Researcher: How does a binder grip a surface where small polar side chains and exposed loop backbone lie among scattered hydrophobic groups? That is the problem at this site on glucosamine 6-phosphate N-acetyltransferase from Entamoeba.

The target sequence is: MTSLFISPIQLPQVGTIQFRALQKEDYDKGVCSVLEQLTSCSTDKNKFNDVFDLMKKENNYYIVVGEDLSTSQIILTGTLFIESKIIHNGSSVGHIEDIAVSNSYRKMNLGRILIDTLVKLGQVNSCYKIILDCSSSVLPFYEKCGLSKKGHFMAIYF

The starting minibinder, 84 residues long, is: SSSDLFDLFGFNSDEDYDKLLKSKEYRKKNVLMLISFAFAKGKLSPELRARIKQVSADFGAGRLTRKQYEAELDSILDEIAAAQ

Structure prediction before any mutation:
Amino acid sequence: MTSLFISPIQLPQVGTIQFRALQKEDYDKGVCSVLEQLTSCSTDKNKFNDVFDLMKKENNYYIVVGEDLSTSQIILTGTLFIESKIIHNGSSVGHIEDIAVSNSYRKMNLGRILIDTLVKLGQVNSCYKIILDCSSSVLPFYEKCGLSKKGHFMAIYF
Amino acid sequence: SSSDLFDLFGFNSDEDYDKLLKSKEYRKKNVLMLISFAFAKGKLSPELRARIKQVSADFGAGRLTRKQYEAELDSILDEIAAAQ
């Protein structure tokens, strides 16, 4: 098993759902099926492996998955990206990205546990803040997780 | 604890689970929750656990569509219901 994290970190288990670092072998455990809930994930195994190896080398990516131990399939994922800053005495900003929880498991409140996990990972990695963007429909969810609305998301698509 | 599992999966009791396991309408949208709960409660034979793992591996590898996967799991729910 090739874990994305350099150091082993114990993450919670909720019922049959084990939170853990992404593993390279997770491509065959339905990780793209979960990510399809957000956007197209037509990434093949070779491209997945290349991206995995790049992220591990850079050591700025904490991708957490939830494995349902009854099926051995991935049913949630979330990303924390650590941005190094020159400002704030060289501290870091954590970016939460690509949050997906399988619709089949929505009753288990796993999304909040996922966000709490990523926030704690940011804290132990010297982030002075954690930021994300979200639609208005999920704003109450993130507020219950302890985040506050601070501004506007701006984008240019190519 | 058993009460924590009921709350996590959204069931009220073992009796409630057994009733929902026999409901065709509930199973259409909740097959994975019913499977996962049975696993958590230790109610699955080694044979059923192995079949769940194999069918799930076929889905994860793209050999089954989601509809096919849920149909296979629904068939396994019939066997769980019969073994009560």

Modeller: It has to cover the greasy patches while offering hydrogen bonds to the polar groups it buries. At the start, binder helix 1 lies against target Val14 and Met108, helix 3 spans from target Tyr105 to Asp68, and helix 4 follows target Leu69 through Gln73. All structures and binding changes here are computed, not measured.

Researcher: What does R66M/Y69F, in helix 5, do in the first round?

Modeller: The pair is computed to be strongly unfavorable. Binder Arg66 originally hydrogen-bonds to target Ser33, while Tyr69 grazes target Thr71 and Gln73. Both mutations remove polar groups, but the variant cannot be placed reliably, and neither can be singled out.

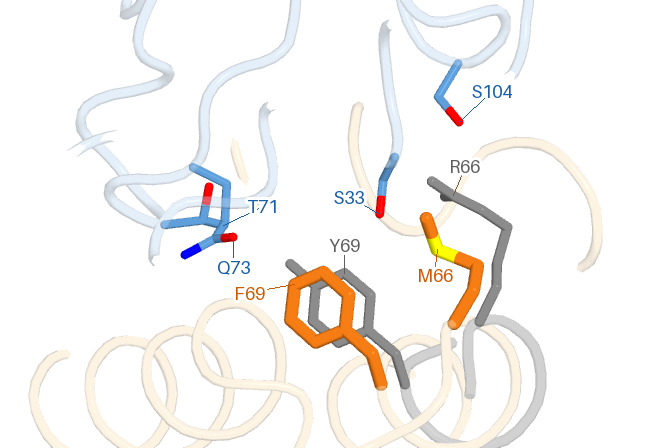
R66M/Y69F near target Ser33, Thr71, Gln73 and Ser104, with old side chains gray, new ones orange and target residues blue. Here and below, any dashes link polar atoms that lie close in one sampled model; only those that persist from model to model count as bonds in the text.

Researcher: What about S36N, in helix 3?

Modeller: It is expected to reduce affinity sharply. Binder Ser36 hydrogen-bonds to target Asp68 and Ser70. A longer amide may not fit where that hydroxyl sits, though no trustworthy pose is available to confirm this.

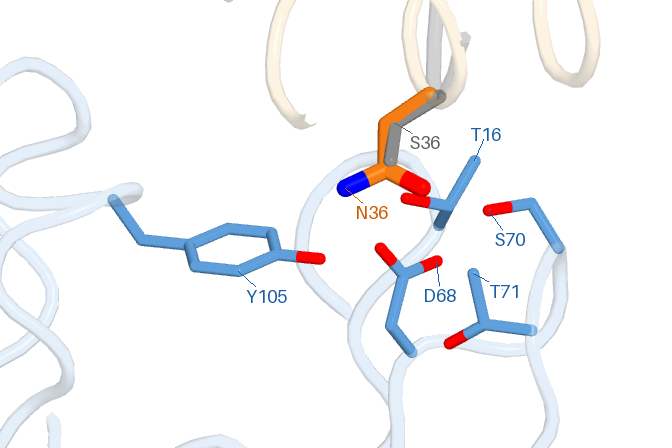
S36N laid onto the earlier pose, near target Thr16, Asp68 and Ser70.

Researcher: And M33A/S36A, in the same helix?

Modeller: That is computed to be very unfavorable. Binder Met33 rests against target Tyr105 and Met108, whereas Ala33 has no lasting contact. Ala36 touches target Thr16 but cannot make the serine's hydrogen bonds. Either loss could matter, and the starting design stays.

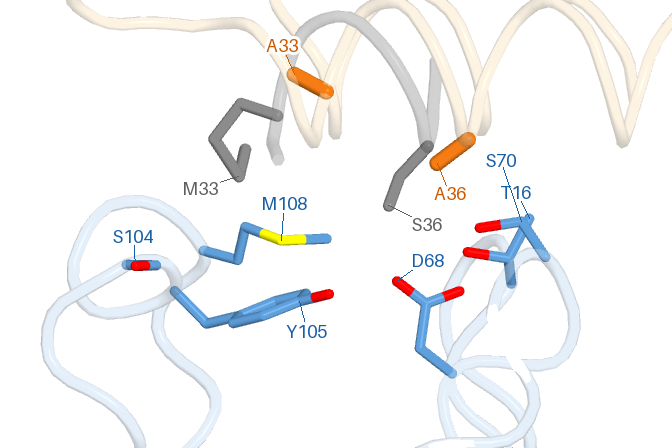
M33A/S36A with target Thr16, Asp68, Ser70, Tyr105 and Met108.

Researcher: How does F9Y, in helix 1, fare?

Modeller: It is expected to enhance affinity, and gives the best design so far. Binder Tyr9 keeps the phenylalanine's contact with target Met108, adds packing against Gly15, and hydrogen-bonds to the backbone and side chain of Thr16. The hydroxyl apparently finds polar partners without costing the ring its hydrophobic contact.

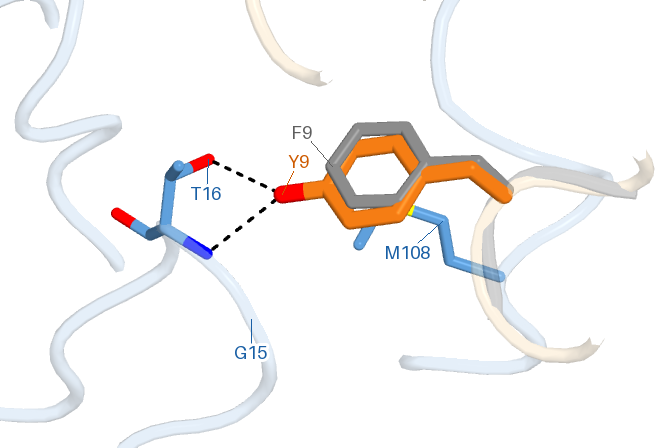
F9Y beside target Gly15, Thr16 and Met108.

Researcher: With Tyr9 in place, what does Y69W do in helix 5?

Modeller: It is computed to be highly unfavorable. The larger ring packs against target Thr71 and Gln73, which tyrosine only brushes. However, binder Lys53 loses its hold on target Ser70 and the Leu69 backbone, and binder Leu32 leaves target Ser104. The bulk seems to disturb the fit elsewhere in this design.

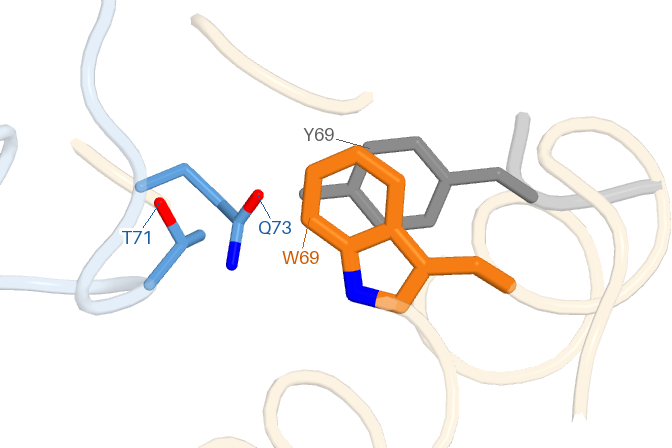
Y69W beside target Thr71 and Gln73.

Researcher: What comes of F59N, in helix 4?

Modeller: It is expected to reduce affinity. Either side chain only skims target Gln73, so local contacts explain little. Binder Leu32 and Ile35 gain packing on target Thr71, but binder Ser36 loses its bond to target Ser70 and Phe39 leaves target Leu69, suggesting an indirect cost.

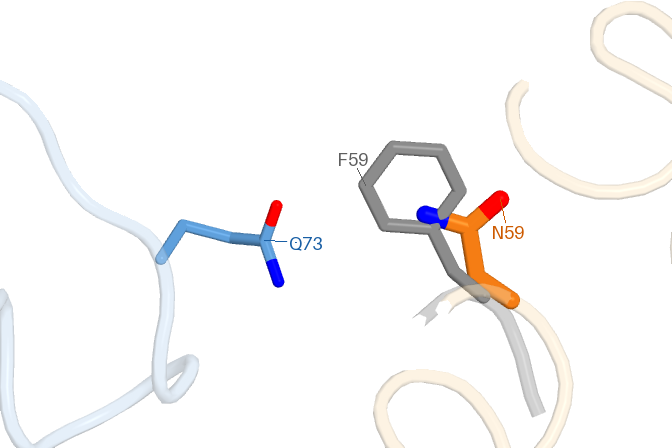
F59N near target Gln73, with the old binder laid onto the new pose.

Researcher: And S56N/F59N, both in that helix?

Modeller: Together they are expected to reduce affinity greatly. Binder Asn56 still lies against target Thr71 and Gln73, but the bond from its backbone to Gln73 disappears, and Asn59 has no stable partner. Since F59N alone costs less, the larger residue at 56 probably adds to the penalty.

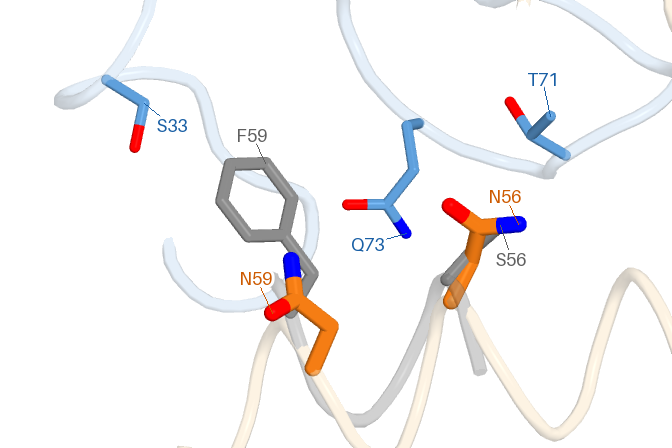
S56N/F59N with target Ser33, Thr71 and Gln73.

Researcher: What about K53Y/Y69S, across helices 4 and 5?

Modeller: This round is computed to be strongly unfavorable. Binder Tyr53 keeps the lysine's bond to the target Leu69 backbone, but merely packs against Ser72 instead of hydrogen-bonding to it. Binder Ser69 has no persistent contact, and Ser56 stops packing on target Thr71. The two mutations' shares cannot be separated.

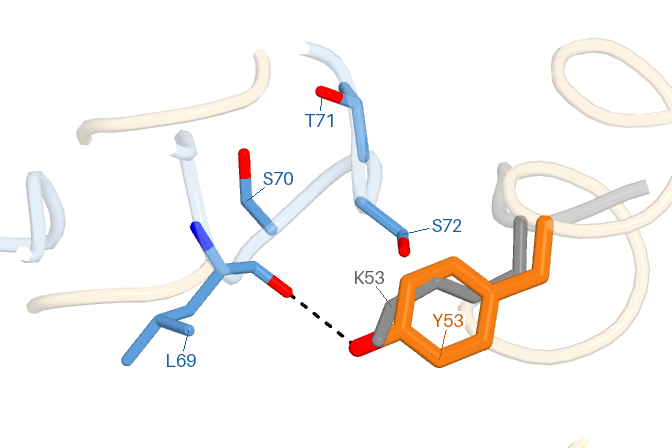
K53Y beside target Leu69, Ser70, Thr71 and Ser72.

Researcher: How does L32P, in helix 3, compare?

Modeller: It is computed to be unfavorable. Proline retains the leucine's contacts with target Ser104 and Tyr105, but binder Ser36 trades target Ser70 for Thr16 as a partner. Proline lacks a backbone amide hydrogen and may strain the helix.

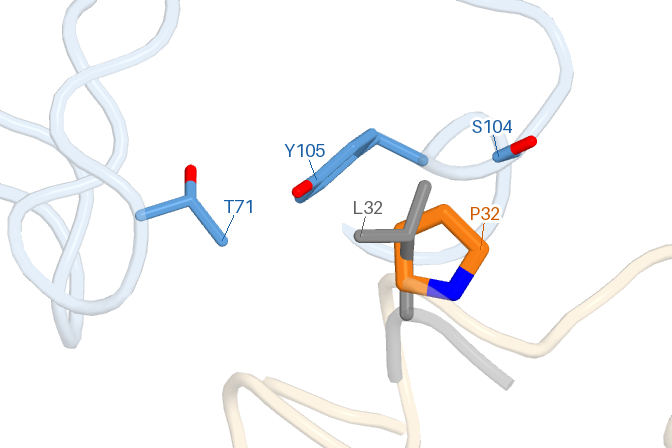
L32P with target Thr71, Ser104 and Tyr105.

Researcher: And F39E/G60A, in helices 3 and 4?

Modeller: They are expected to reduce affinity severely, and no dependable pose emerges. Binder Phe39 covers target Thr16, Leu69 and Ser70, while Gly60 lightly meets target Tyr27 through Gly30. Burying a carboxylate near target Asp68 could be costly, as could crowding from alanine's methyl, but both are conjecture.

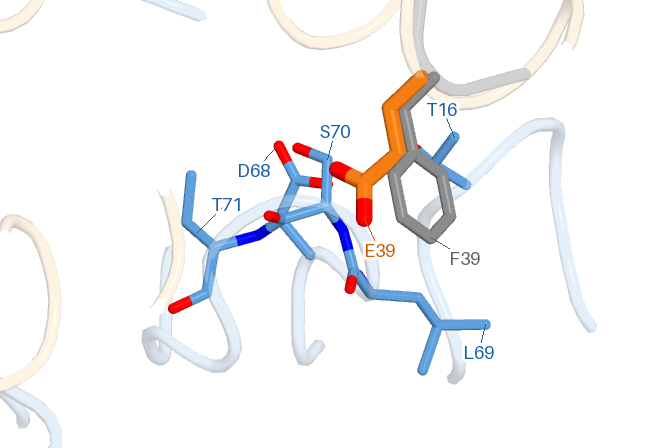
F39E laid onto the earlier pose, near target Thr16, Asp68, Leu69 and Ser70.

Researcher: What does F39Y/Y69W do, in helices 3 and 5?

Modeller: The pair is computed to be favorable and joins Tyr9 in the best design so far. Binder Tyr39 keeps the packing on target Thr16, Leu69 and Ser70, and Trp69 settles against target Thr71 and Gln73. Binder Phe59 now packs on Gln73 too, and binder Ala61 bonds backbone to backbone with target Asp28. Because Y69W alone fares poorly, Tyr39 may help accommodate the tryptophan, although F39Y is not examined alone.

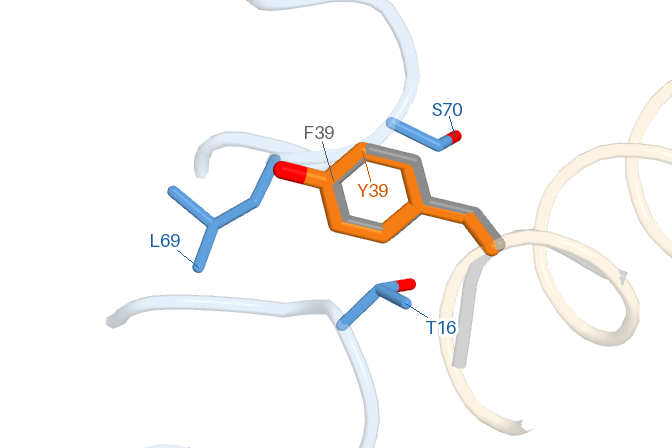
F39Y beside target Thr16, Leu69 and Ser70.

Researcher: On that background, what about I52L, in helix 4?

Modeller: It is expected to reduce affinity by a large margin. Binder residue 52 moves its contact from target Thr71 to Ser70, while neighboring Lys53 loses target Ser70 and the Leu69 backbone. Leucine has the same size but branches differently, which may displace the lysine.

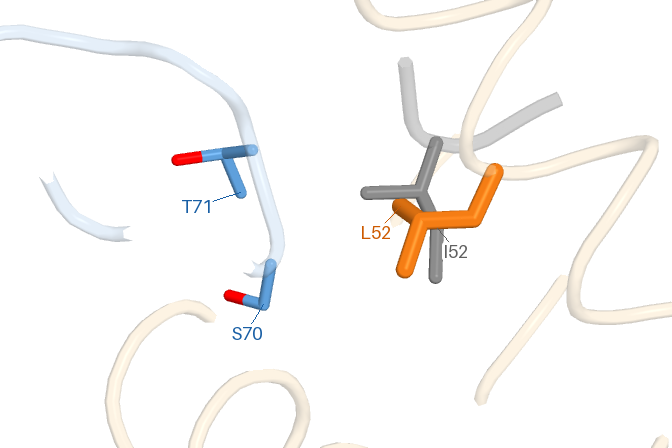
I52L beside target Ser70 and Thr71.

Researcher: And K53D/S56R, along the same helix?

Modeller: That is computed to be highly unfavorable. Binder Lys53 and Ser56 together hold target Leu69 through Gln73. Neither replacement keeps a consistent contact, and the binder sits differently. Plausibly aspartate is too short and lacks lysine's donor group, or arginine is too bulky.

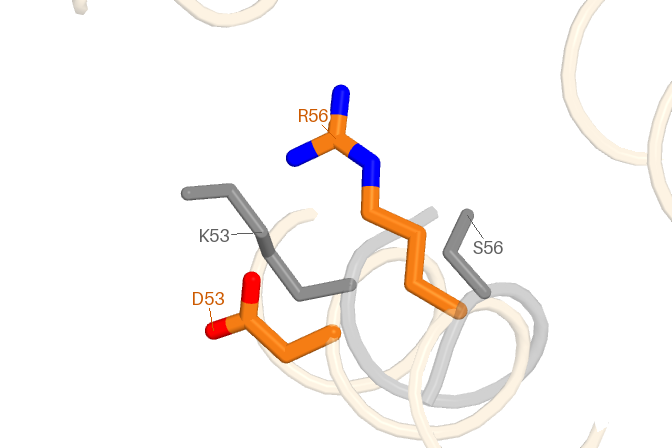
K53D/S56R with the old binder laid onto the new pose and no target residue close enough to draw.

Researcher: What happens with G10N/L32P, in a loop and helix 3?

Modeller: The combination is expected to reduce affinity steeply. Binder residue 10 has no regular contact in either form, and Pro32 still meets target Ser104 and Tyr105. Yet the pose shifts, parting binder Leu8 from target Val14 and breaking Tyr9's bonds to target Thr16. Glycine may allow a turn that positions helix 1.

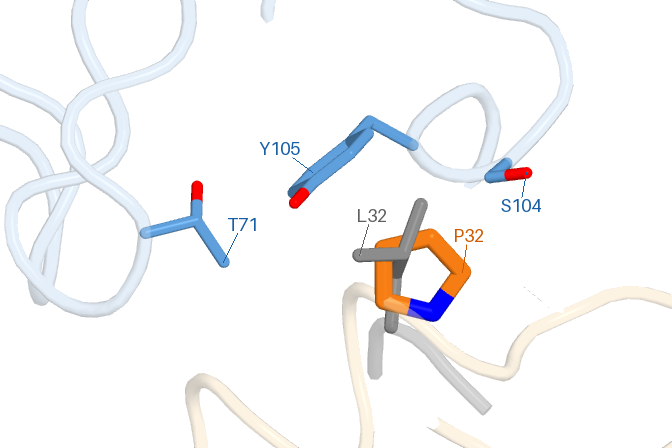
L32P near target Thr71, Ser104 and Tyr105.

Researcher: And L32P alone, on the best design so far?

Modeller: It is again computed to be unfavorable. Contacts with target Ser104 and Tyr105 persist, but binder Leu8 loses target Met108, consistent with an indirect effect of helix strain. The milder penalty suggests that G10N contributes in the previous round.

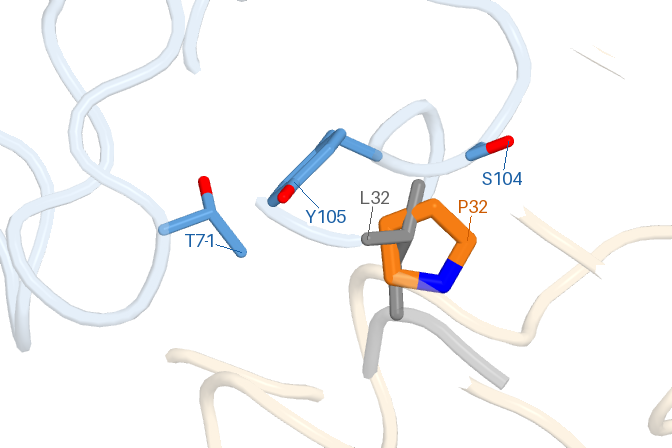
L32P beside target Thr71, Ser104 and Tyr105.

Researcher: Which design is best overall?

Modeller: The one carrying F9Y/F39Y/Y69W, which together are expected to enhance affinity greatly over the start. Its interface is predicted with confidence.

Its sequence is: SSSDLFDLYGFNSDEDYDKLLKSKEYRKKNVLMLISFAYAKGKLSPELRARIKQVSADFGAGRLTRKQWEAELDSILDEIAAAQ

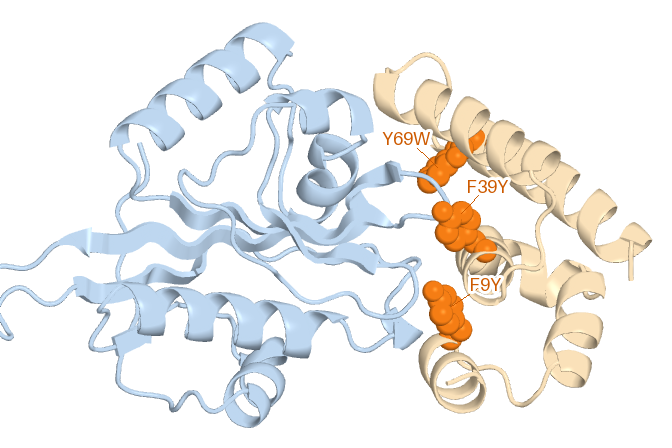
The final complex, with the target pale blue, the binder pale orange and the F9Y/F39Y/Y69W side chains as orange spheres.

Researcher: So what does this target want from a binder?

Modeller: The predictions favor closely fitted polar groups along target Asp68 through Gln73: a small hydroxyl at binder position 36, a long lysine donor at 53 and a compact serine at 56, supported by branched Ile52. Around them they favor the binder aromatics Phe59, Tyr39 and Trp69, the last two as a pair.

At the hydrophobic patch, binder Leu8, Leu32 and Met33 cover target Val14, Tyr105 and Met108, while position 9 does best with a ring whose hydroxyl reaches target Thr16. Binder Asn30, Arg66 and the Ala61 backbone add hydrogen bonds to target Lys107, Ser33 and Asp28, respectively.

The predictions disfavor proline at binder position 32, leucine at 52, asparagine at 36 or 59 and probably at 10 or 56, and Trp69 without Tyr39. Acids at 39 and 53 are suspect, though seen only in pairs. Above all, they favor new contacts that leave the existing hydrogen bonds intact.